# A nanobody against bacterial thymidylate kinase

A lysine in the phosphate-binding motif of bacterial thymidylate kinase marks this site, sitting among aspartates and arginines with a hydrophobic patch nearby.

Target sequence: MLIAFEGIDGSGKTTQAKKLYEYLKQKGYFVSLYREPGGTKVGEVLREILLTEELDERTELLLFEASRSKLIEEKIIPDLKRDKVVILDRFVLSTIAYQGYGKGLDVEFIKNLNEFATRGVKPDITLLLDIPVDIALRRLKEKNRFENKEFLEKVRKGFLELAKEEENVVVIDASGEEEEVFKEILRALSGVLRV

Starting nanobody: EVQLVESGGGLVQAGGSLRLSCAASGFTISIFDTTWYRQAPGKEREWVAAILSDGSTNYADSVKGRFTISRDNSKNTVYLQMNSLKPEDTAVYYCNVYRSIFSELPAEYWGQGTQVTVSS

Backbone model:
């Protein structure tokens, strides 16, 4: 079982992914939680480069995809063969939304890179935590973080367009309280997991 | 090794000026959002000014029009120019950098702080 969490910064995605991880462990599932970029030795080196070096958009995209390719081969495929529940904090939709819709790289080319890097592995369900950008910015500002509104609007629009096109994407209204959002996530999963 | 080093603090009379520096090593400061914070004795740390990776700037109301944040990429350094200083600006000033590619994978670094004392 492969579950992907997607959404803009400030959507509460990471909090909900961690809550689901702990919840499923307590229910007796074998569960892995991975983040992108990272999750492998090579992926963590690539993450460090992405975080500390000035890179053009093309190089940045290729490093994200390289990290993904390594994570798929080294962790995700083996875990799926062991019948684990694999939770991803961001996956293929994030790359299309941020690097494509947000930064203007060719969306169809990114989709081809994703297919190559993932070896055709697809989520059984993608949980898109959708939130109005103004609410996301307020949550980020409360943590003394500042984001570009116009950029996040493009990214959010990208996620919502992808939700219409892609299989097994469930849009979750993430503007509510943390526990209410988690209850909606469990309801969405009730069709694919015993929750 | 990643480091942030603040400098330029000191004692100054009210109405005077200081320029604080936040020098980065081990990473490219221009791809980070840089924020100056300050903390007076017995008070909570408060946000002062920010320069984002895109070059946009933000200021707290208490310093707007008096303080200017800027970045020199060739020196890998962010500056806080503090003019028309007041006794209430007395604090330890901290430099913080945060990269916002994705909020779930942050890189965040803090400097050690530099003391600013404004006498009346």
């Amino acid at each position: 079982m492969l579950i992907a969490f997607e959404g803009i910064d400030g959507s509460g995605k990471t909090t909900q992914a961690k809550k689901l991880y702990e919840y499923l462990k307590q229910k007796g599932y074998f569960v892995s939680l991975y983040r992108e970029p990272g999750g492998t030795k090579v992926g963590e080196v690539l993450r460090e480069i992405l975080l500390t070096e000035e890179l053009d958009e093309r190089t940045e995209l290729l490093l994200f995809e390289a990290s993904r390719s390594k994570l798929i081969e080294e962790k995700i495929i083996p875990d799926l063969k062991r019948d684990k529940v694999v939770i991803l904090d961001r996956f293929v939709l994030s790359t299309i939304a941020y690097q494509g819709y947000g930064k203007g790289l060719d969306v169809e080319f990114i989709k081809n890179l994703n297919e190559f890097a993932t070896r055709g592995v697809k989520p059984d369900i993608t949980l898109l935590l959708d939130i109005p950008v103004d609410i996301a910015l307020r949550r980020l500002k409360e943590k003394n973080r500042f984001e570009n509104k116009e950029f996040l609007e493009k990214v959010r629009k990208g996620f919502l367009e992808l939700a219409k096109e892609e299989e097994n994407v469930v849009v979750i209204d993430a503007s509510g309280e943390e526990e209410e959002v988690f209850k909606e996530i469990l309801r969405a999963l009730s069709g694919v997991l015993r929750v | 090794e990643v480091q942030l080093v603040e400098s330029g603090g000191g004692l100054v009379q009210a109405g005077g000026s200081l320029r604080l520096s936040c020098a980065a090593s081990g990473f490219t400061i221009s791809i980070f959002d840089t924020t100056w914070y300050r903390q007076a004795p017995g008070k909570e740390r408060e946000w002062v000014a920010a320069i984002l990776s895109d070059g946009s700037t933000n200021y707290a109301d208490s310093v707007k029009g008096r303080f200017t944040i800027s970045r020199d990429n060739s020196k890998n350094t962010v500056y806080l120019q503090m003019n028309s200083l007041k006794p209430e600006d007395t604090a330890v000033y901290y430099c913080n950098v945060y990269r916002s590619i994705f909020s779930e994978l942050p890189a965040e670094y803090w400097g050690q702080g530099t003391q600013v004392t404004v006498s009346s």

All structures and binding effects here come from computation, not measurement. Residues are numbered sequentially along each chain, without an antibody scheme.

At the start, the binder's CDR3 reaches into the site: E104 forms salt bridges with target K13 and R90, while I101, F102 and L105 cover a surface that includes target P37, L50, L51 and F64. CDR1 lies against target T52 to E54. Each mutant is compared with the baseline, the best design so far.

## 1. Y98R

The binder mutation Y98R is predicted to weaken binding. This CDR3 tyrosine rests against target R145, so an arginine may bring charge repulsion, but the mutant cannot be placed reliably enough to check.

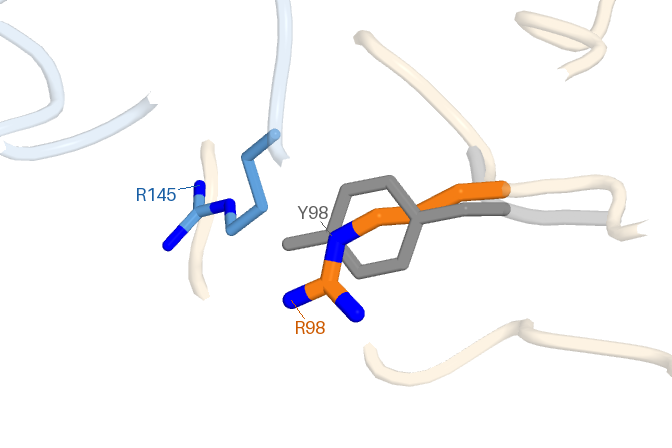
Y98R beside target R145, with the old side chain gray, the new one orange and target residues blue. In every panel, a dashed line is a polar contact in that particular model; the description keeps to bonds found in a majority of the models.

## 2. N96T

N96T is expected to give a weaker binder. N96, just before CDR3, has no stable contact with the target, and the mutant's position is uncertain, so contacts do not explain the loss.

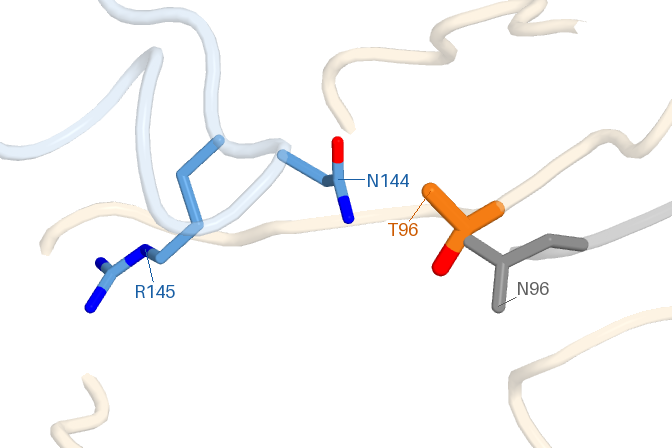
N96T with target N144 and R145.

## 3. L52F, N96D and S100T

With L52F, N96D and S100T, the nanobody is predicted to bind more weakly. In the baseline, L52 in CDR2 leans on target F146 and S100 in CDR3 grazes target E147. No dependable model of the mutant complex emerges, and the three effects cannot be separated.

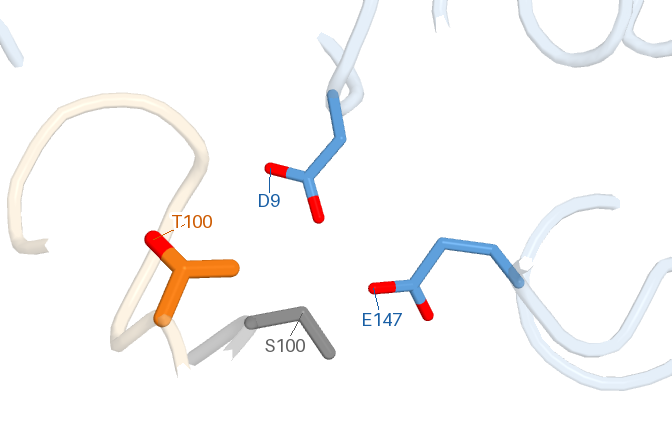
S100T with target D9 and E147.

## 4. P106S

The P106S mutant is predicted to bind more tightly and becomes the baseline. The proline's backbone hydrogen-bonds to target R47, whereas serine only brushes R47 and L51. Its CDR3 neighbours gain, however: E104 hydrogen-bonds to target T14 and, through its backbone, to R47, and L105 reaches target L51. Removing the proline ring may let the loop settle better, outweighing some lost contacts, mainly in CDR2.

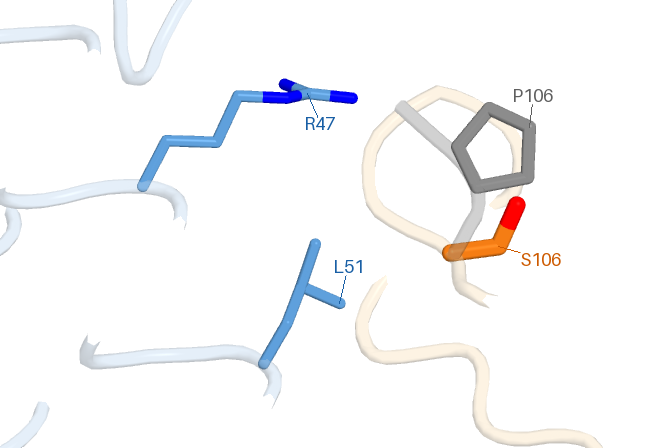
P106S with target R47 and L51.

## 5. S103A

S103A leaves predicted binding about the same, and the baseline keeps serine. Alanine retains the backbone hydrogen bond and packing with target D9, losing only the side-chain hydrogen bond. The hydroxyl apparently contributes little.

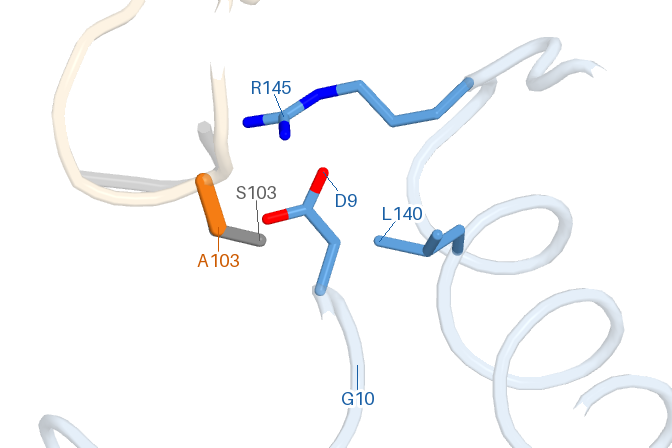
S103A with target D9, G10, L140 and R145.

## 6. S103E

S103E is expected to make a stronger binder and is carried forward. Glutamate keeps the backbone bond to target D9 and adds a salt bridge with K143, a hydrogen bond to the G10 backbone and packing against L140. Its reach and negative charge probably more than repay the lost bond between binder E104 and target T14.

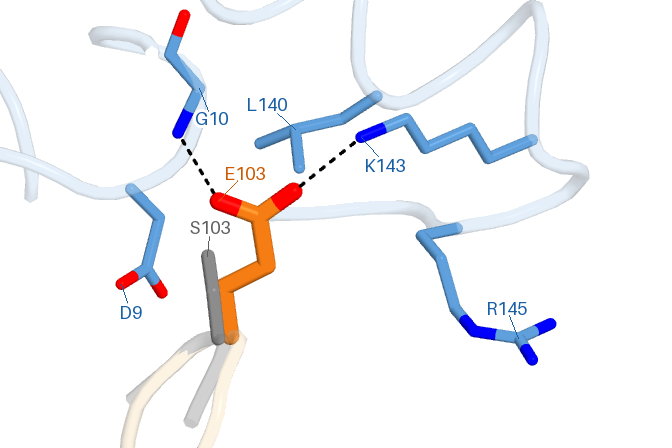
S103E with target D9, G10, L140 and K143.

## 7. E103P

With E103P, predicted binding is far weaker. Proline still touches target D9 but gives up G10, L140 and K143. It also lacks an amide hydrogen, which likely explains the loss of the backbone bond to D9 that serine, alanine and glutamate all make.

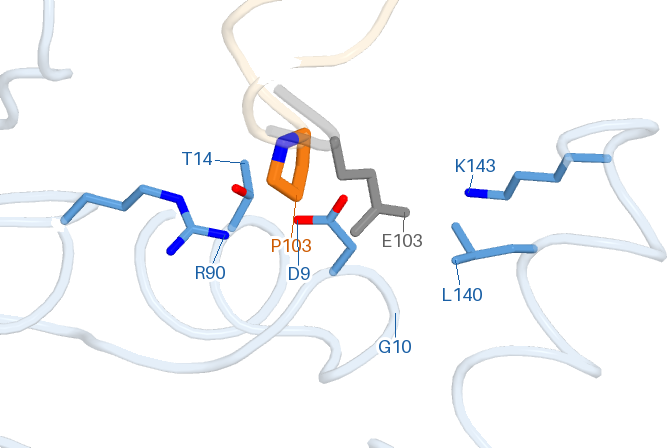
E103P with target D9, G10, L140 and K143.

## 8. I31S

I31S is expected to yield a weaker binder. In CDR1, isoleucine lies against target E53 and E54, while serine scarcely reaches E54. Binder F27 and T28 also let go of target T52, suggesting that the larger side chain helps seat the whole loop. New contacts with target N144 and F146 do not compensate.

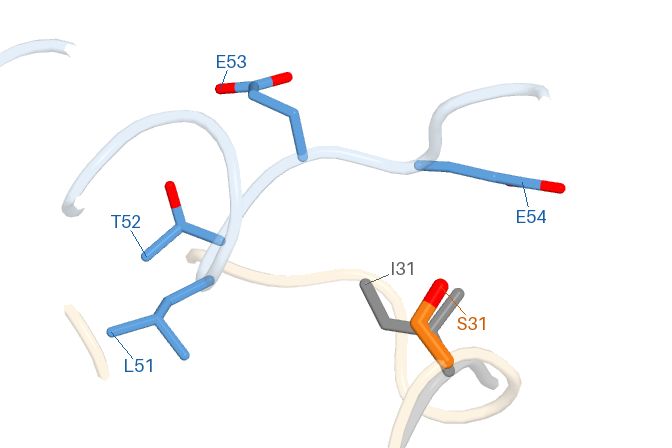
I31S with target T52, E53 and E54.

## 9. Y98S, A107W and E108P

The mutant carrying Y98S, A107W and E108P is predicted to bind much more weakly. It removes the tyrosine that hydrogen-bonds to target R145 and the glutamate that pairs with it, and puts a large ring where alanine meets target L51. Any of these could hurt, and the new complex is too uncertain to say which does.

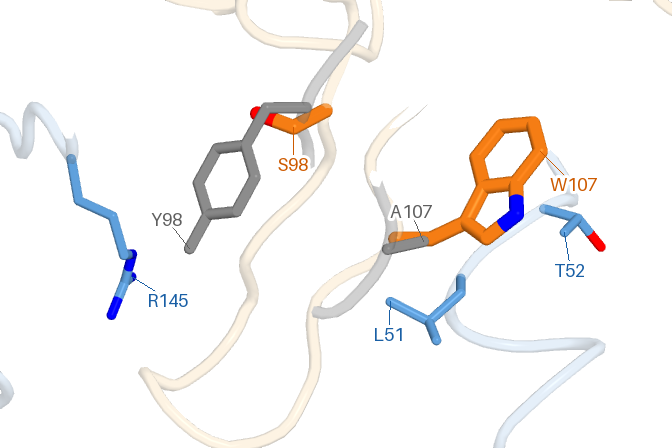
A107W and Y98S with target L51, T52 and R145.

## 10. G26S, R99V and S106K

Together, G26S, R99V and S106K are expected to make a far weaker binder. Binder R99 hydrogen-bonds to the backbone of target L50 and L51, which valine's side chain cannot do. Positions 26 and 106 have little contact before or after, so R99V is the natural suspect, though it is not tested alone. CDR1 also loses its hold on target T52.

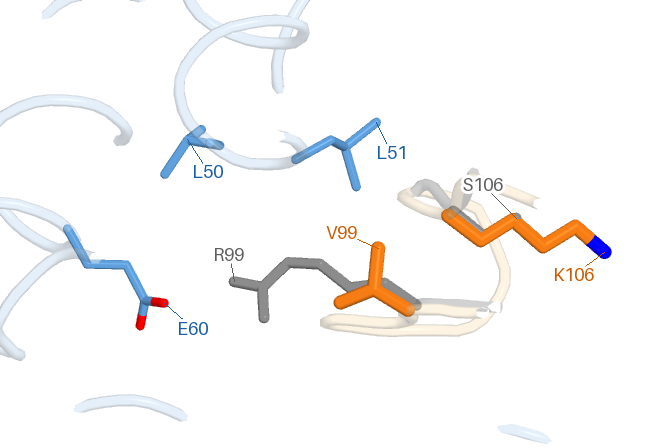
R99V and S106K with target L50, L51 and E60.

## 11. F32Y, I101M and Y109G

Combining F32Y, I101M and Y109G greatly weakens predicted binding. Y32 gains a hydrogen bond to the target L51 backbone, M101 leaves target L50 for D9, R90 and Y98 while keeping F64, and G109 loses the tyrosine's faint contacts. The nanobody shifts, separating its R99 from target L51 and its F102 from target R90. The new contacts seem to come at the expense of a better arrangement.

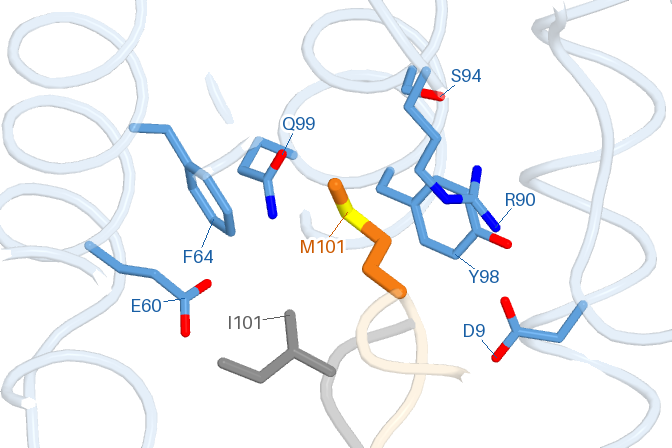
I101M with target D9, F64, R90 and Y98.

## 12. R99Y, F102L and L105I

With R99Y, F102L and L105I, the design is predicted to bind far more weakly. Y99 rests on target L51 without arginine's hydrogen bonds, the smaller L102 misses target F64, and I105 trades target R47 and L51 for E36. CDR3 probably fits the hydrophobic patch less well, but no single mutation can be blamed.

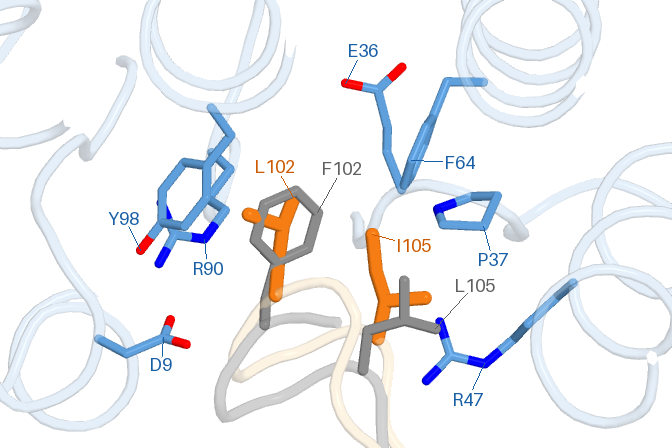
L105I and F102L with target E36, P37, R47, F64 and R90.

## 13. E103R

E103R is expected to produce a weaker binder. The backbone bond to target D9 survives, but the G10 and L140 contacts go, and a positive charge now faces K143. This supports a preference for an acid here, and the surviving backbone bond may be why arginine costs less than proline.

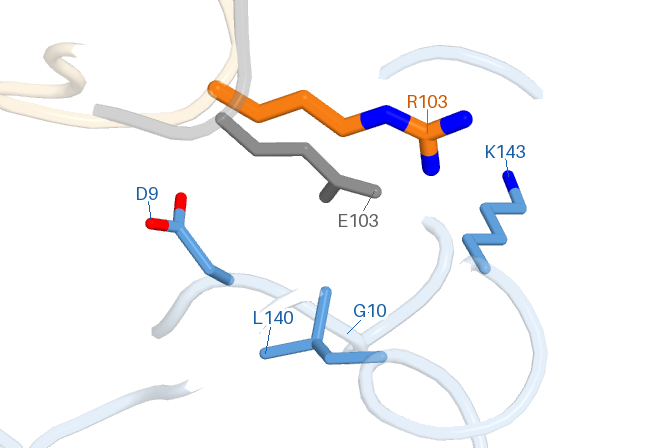
E103R with target D9, G10, L140 and K143.

## 14. F27L, F102R and E104D

The mutant with F27L, F102R and E104D is predicted to bind more tightly, and all three mutations join the baseline. L27 keeps the contact with target T52. R102 gives up target F64 but still lies against R90 and Y98, and adds a hydrogen bond to the E36 backbone. D104 preserves the salt bridges with target K13 and R90.

The new hydrogen bond may help, and D104 may soften the repulsion between R102 and target R90, but the gain belongs to the three mutations together.

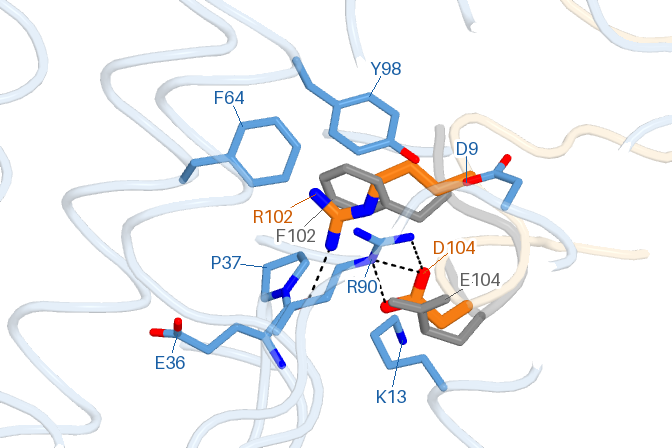
E104D and F102R with target K13, E36, R90 and Y98.

## 15. L105W

L105W is expected to give a much weaker binder. Tryptophan keeps leucine's contacts with target P37, R47, L51 and F64, and adds L50. Yet binder E103 loses its packing against target D9 and L140, and binder L27 leaves T52. The bulky ring probably pushes other parts of the interface out of place.

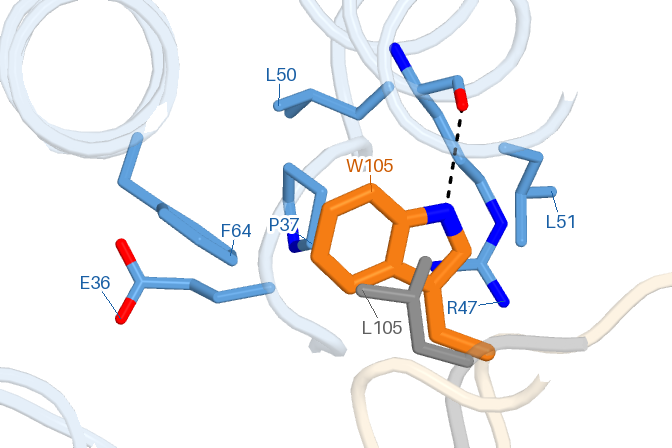
L105W with target P37, R47, L50, L51 and F64.

## 16. R99K, A107D and Y109T

Predicted binding is far weaker with R99K, A107D and Y109T. K99 forms a salt bridge with target E48, and D107 with target R35 and R47. However, arginine's bonds to the target backbone disappear, T109 loses T52, and the nanobody moves, shedding CDR1 contacts. The added charge pairs apparently cannot make up for this.

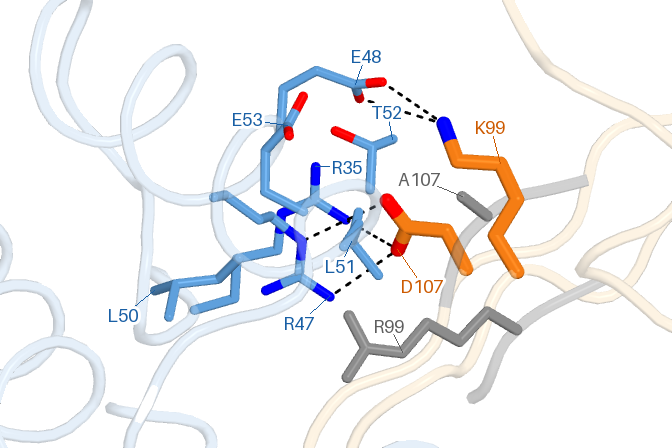
R99K and A107D with target R35, R47, E48 and L51.

## 17. A107W

On its own, A107W is predicted to make the nanobody bind much more weakly. Tryptophan touches target T52 as well as L51, while binder L27 and T28 lose T52 and binder E103 loses L140. The ring seems to compete with CDR1 for the same surface.

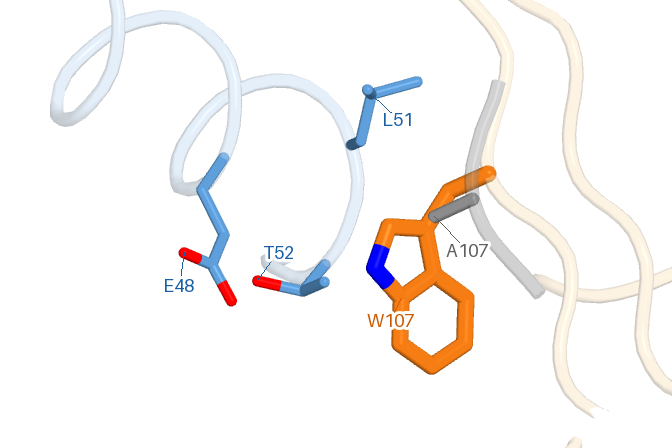
A107W with target E48, L51 and T52.

## The final design and what the target wants

The best design is mutant 14: EVQLVESGGGLVQAGGSLRLSCAASGLTISIFDTTWYRQAPGKEREWVAAILSDGSTNYADSVKGRFTISRDNSKNTVYLQMNSLKPEDTAVYYCNVYRSIREDLSAEYWGQGTQVTVSS

It carries F27L, F102R, S103E, E104D and P106S and is predicted to bind far more tightly than the starting nanobody, with moderate confidence in the modelled interface.

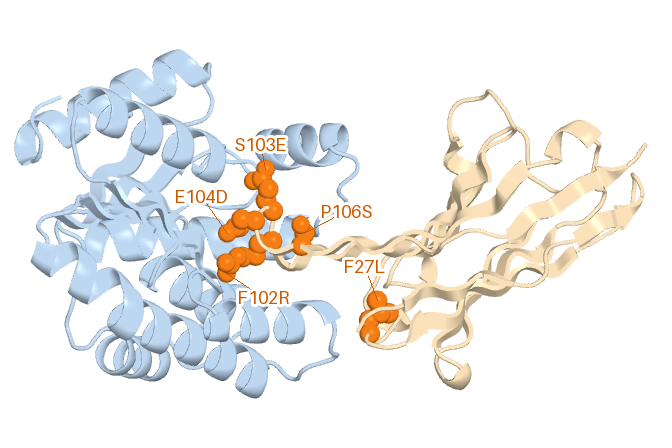
The final complex, with the target pale blue, the binder pale orange and side chains that differ from the start as orange spheres.

The predictions favor a CDR3 with an acidic tip. The clearest case is glutamate at 103, which reaches target K143 and G10 while its backbone bonds to D9. At 104, either acid pairs with target K13 and R90. Position 102 accommodates phenylalanine or arginine against target R90 and Y98, with arginine favored in combination with L27 and D104. Serine is preferred to proline at 106.

Around target L50 and L51, the predictions favor modest hydrophobic side chains: the binder's I101, L105 and A107. Arginine at 99 bonds to the target backbone there and looks worth keeping, although it, like I101, is only replaced alongside other mutations. At the edges, binder I31 covers target E53 and E54, and binder Y98 holds target R145.

The changes to avoid are tryptophan at 105 or 107, proline or arginine at 103, arginine at 98, serine at 31 and threonine at 96. Extra local contacts tend not to improve predicted binding when CDR1 loses its grip on target T52.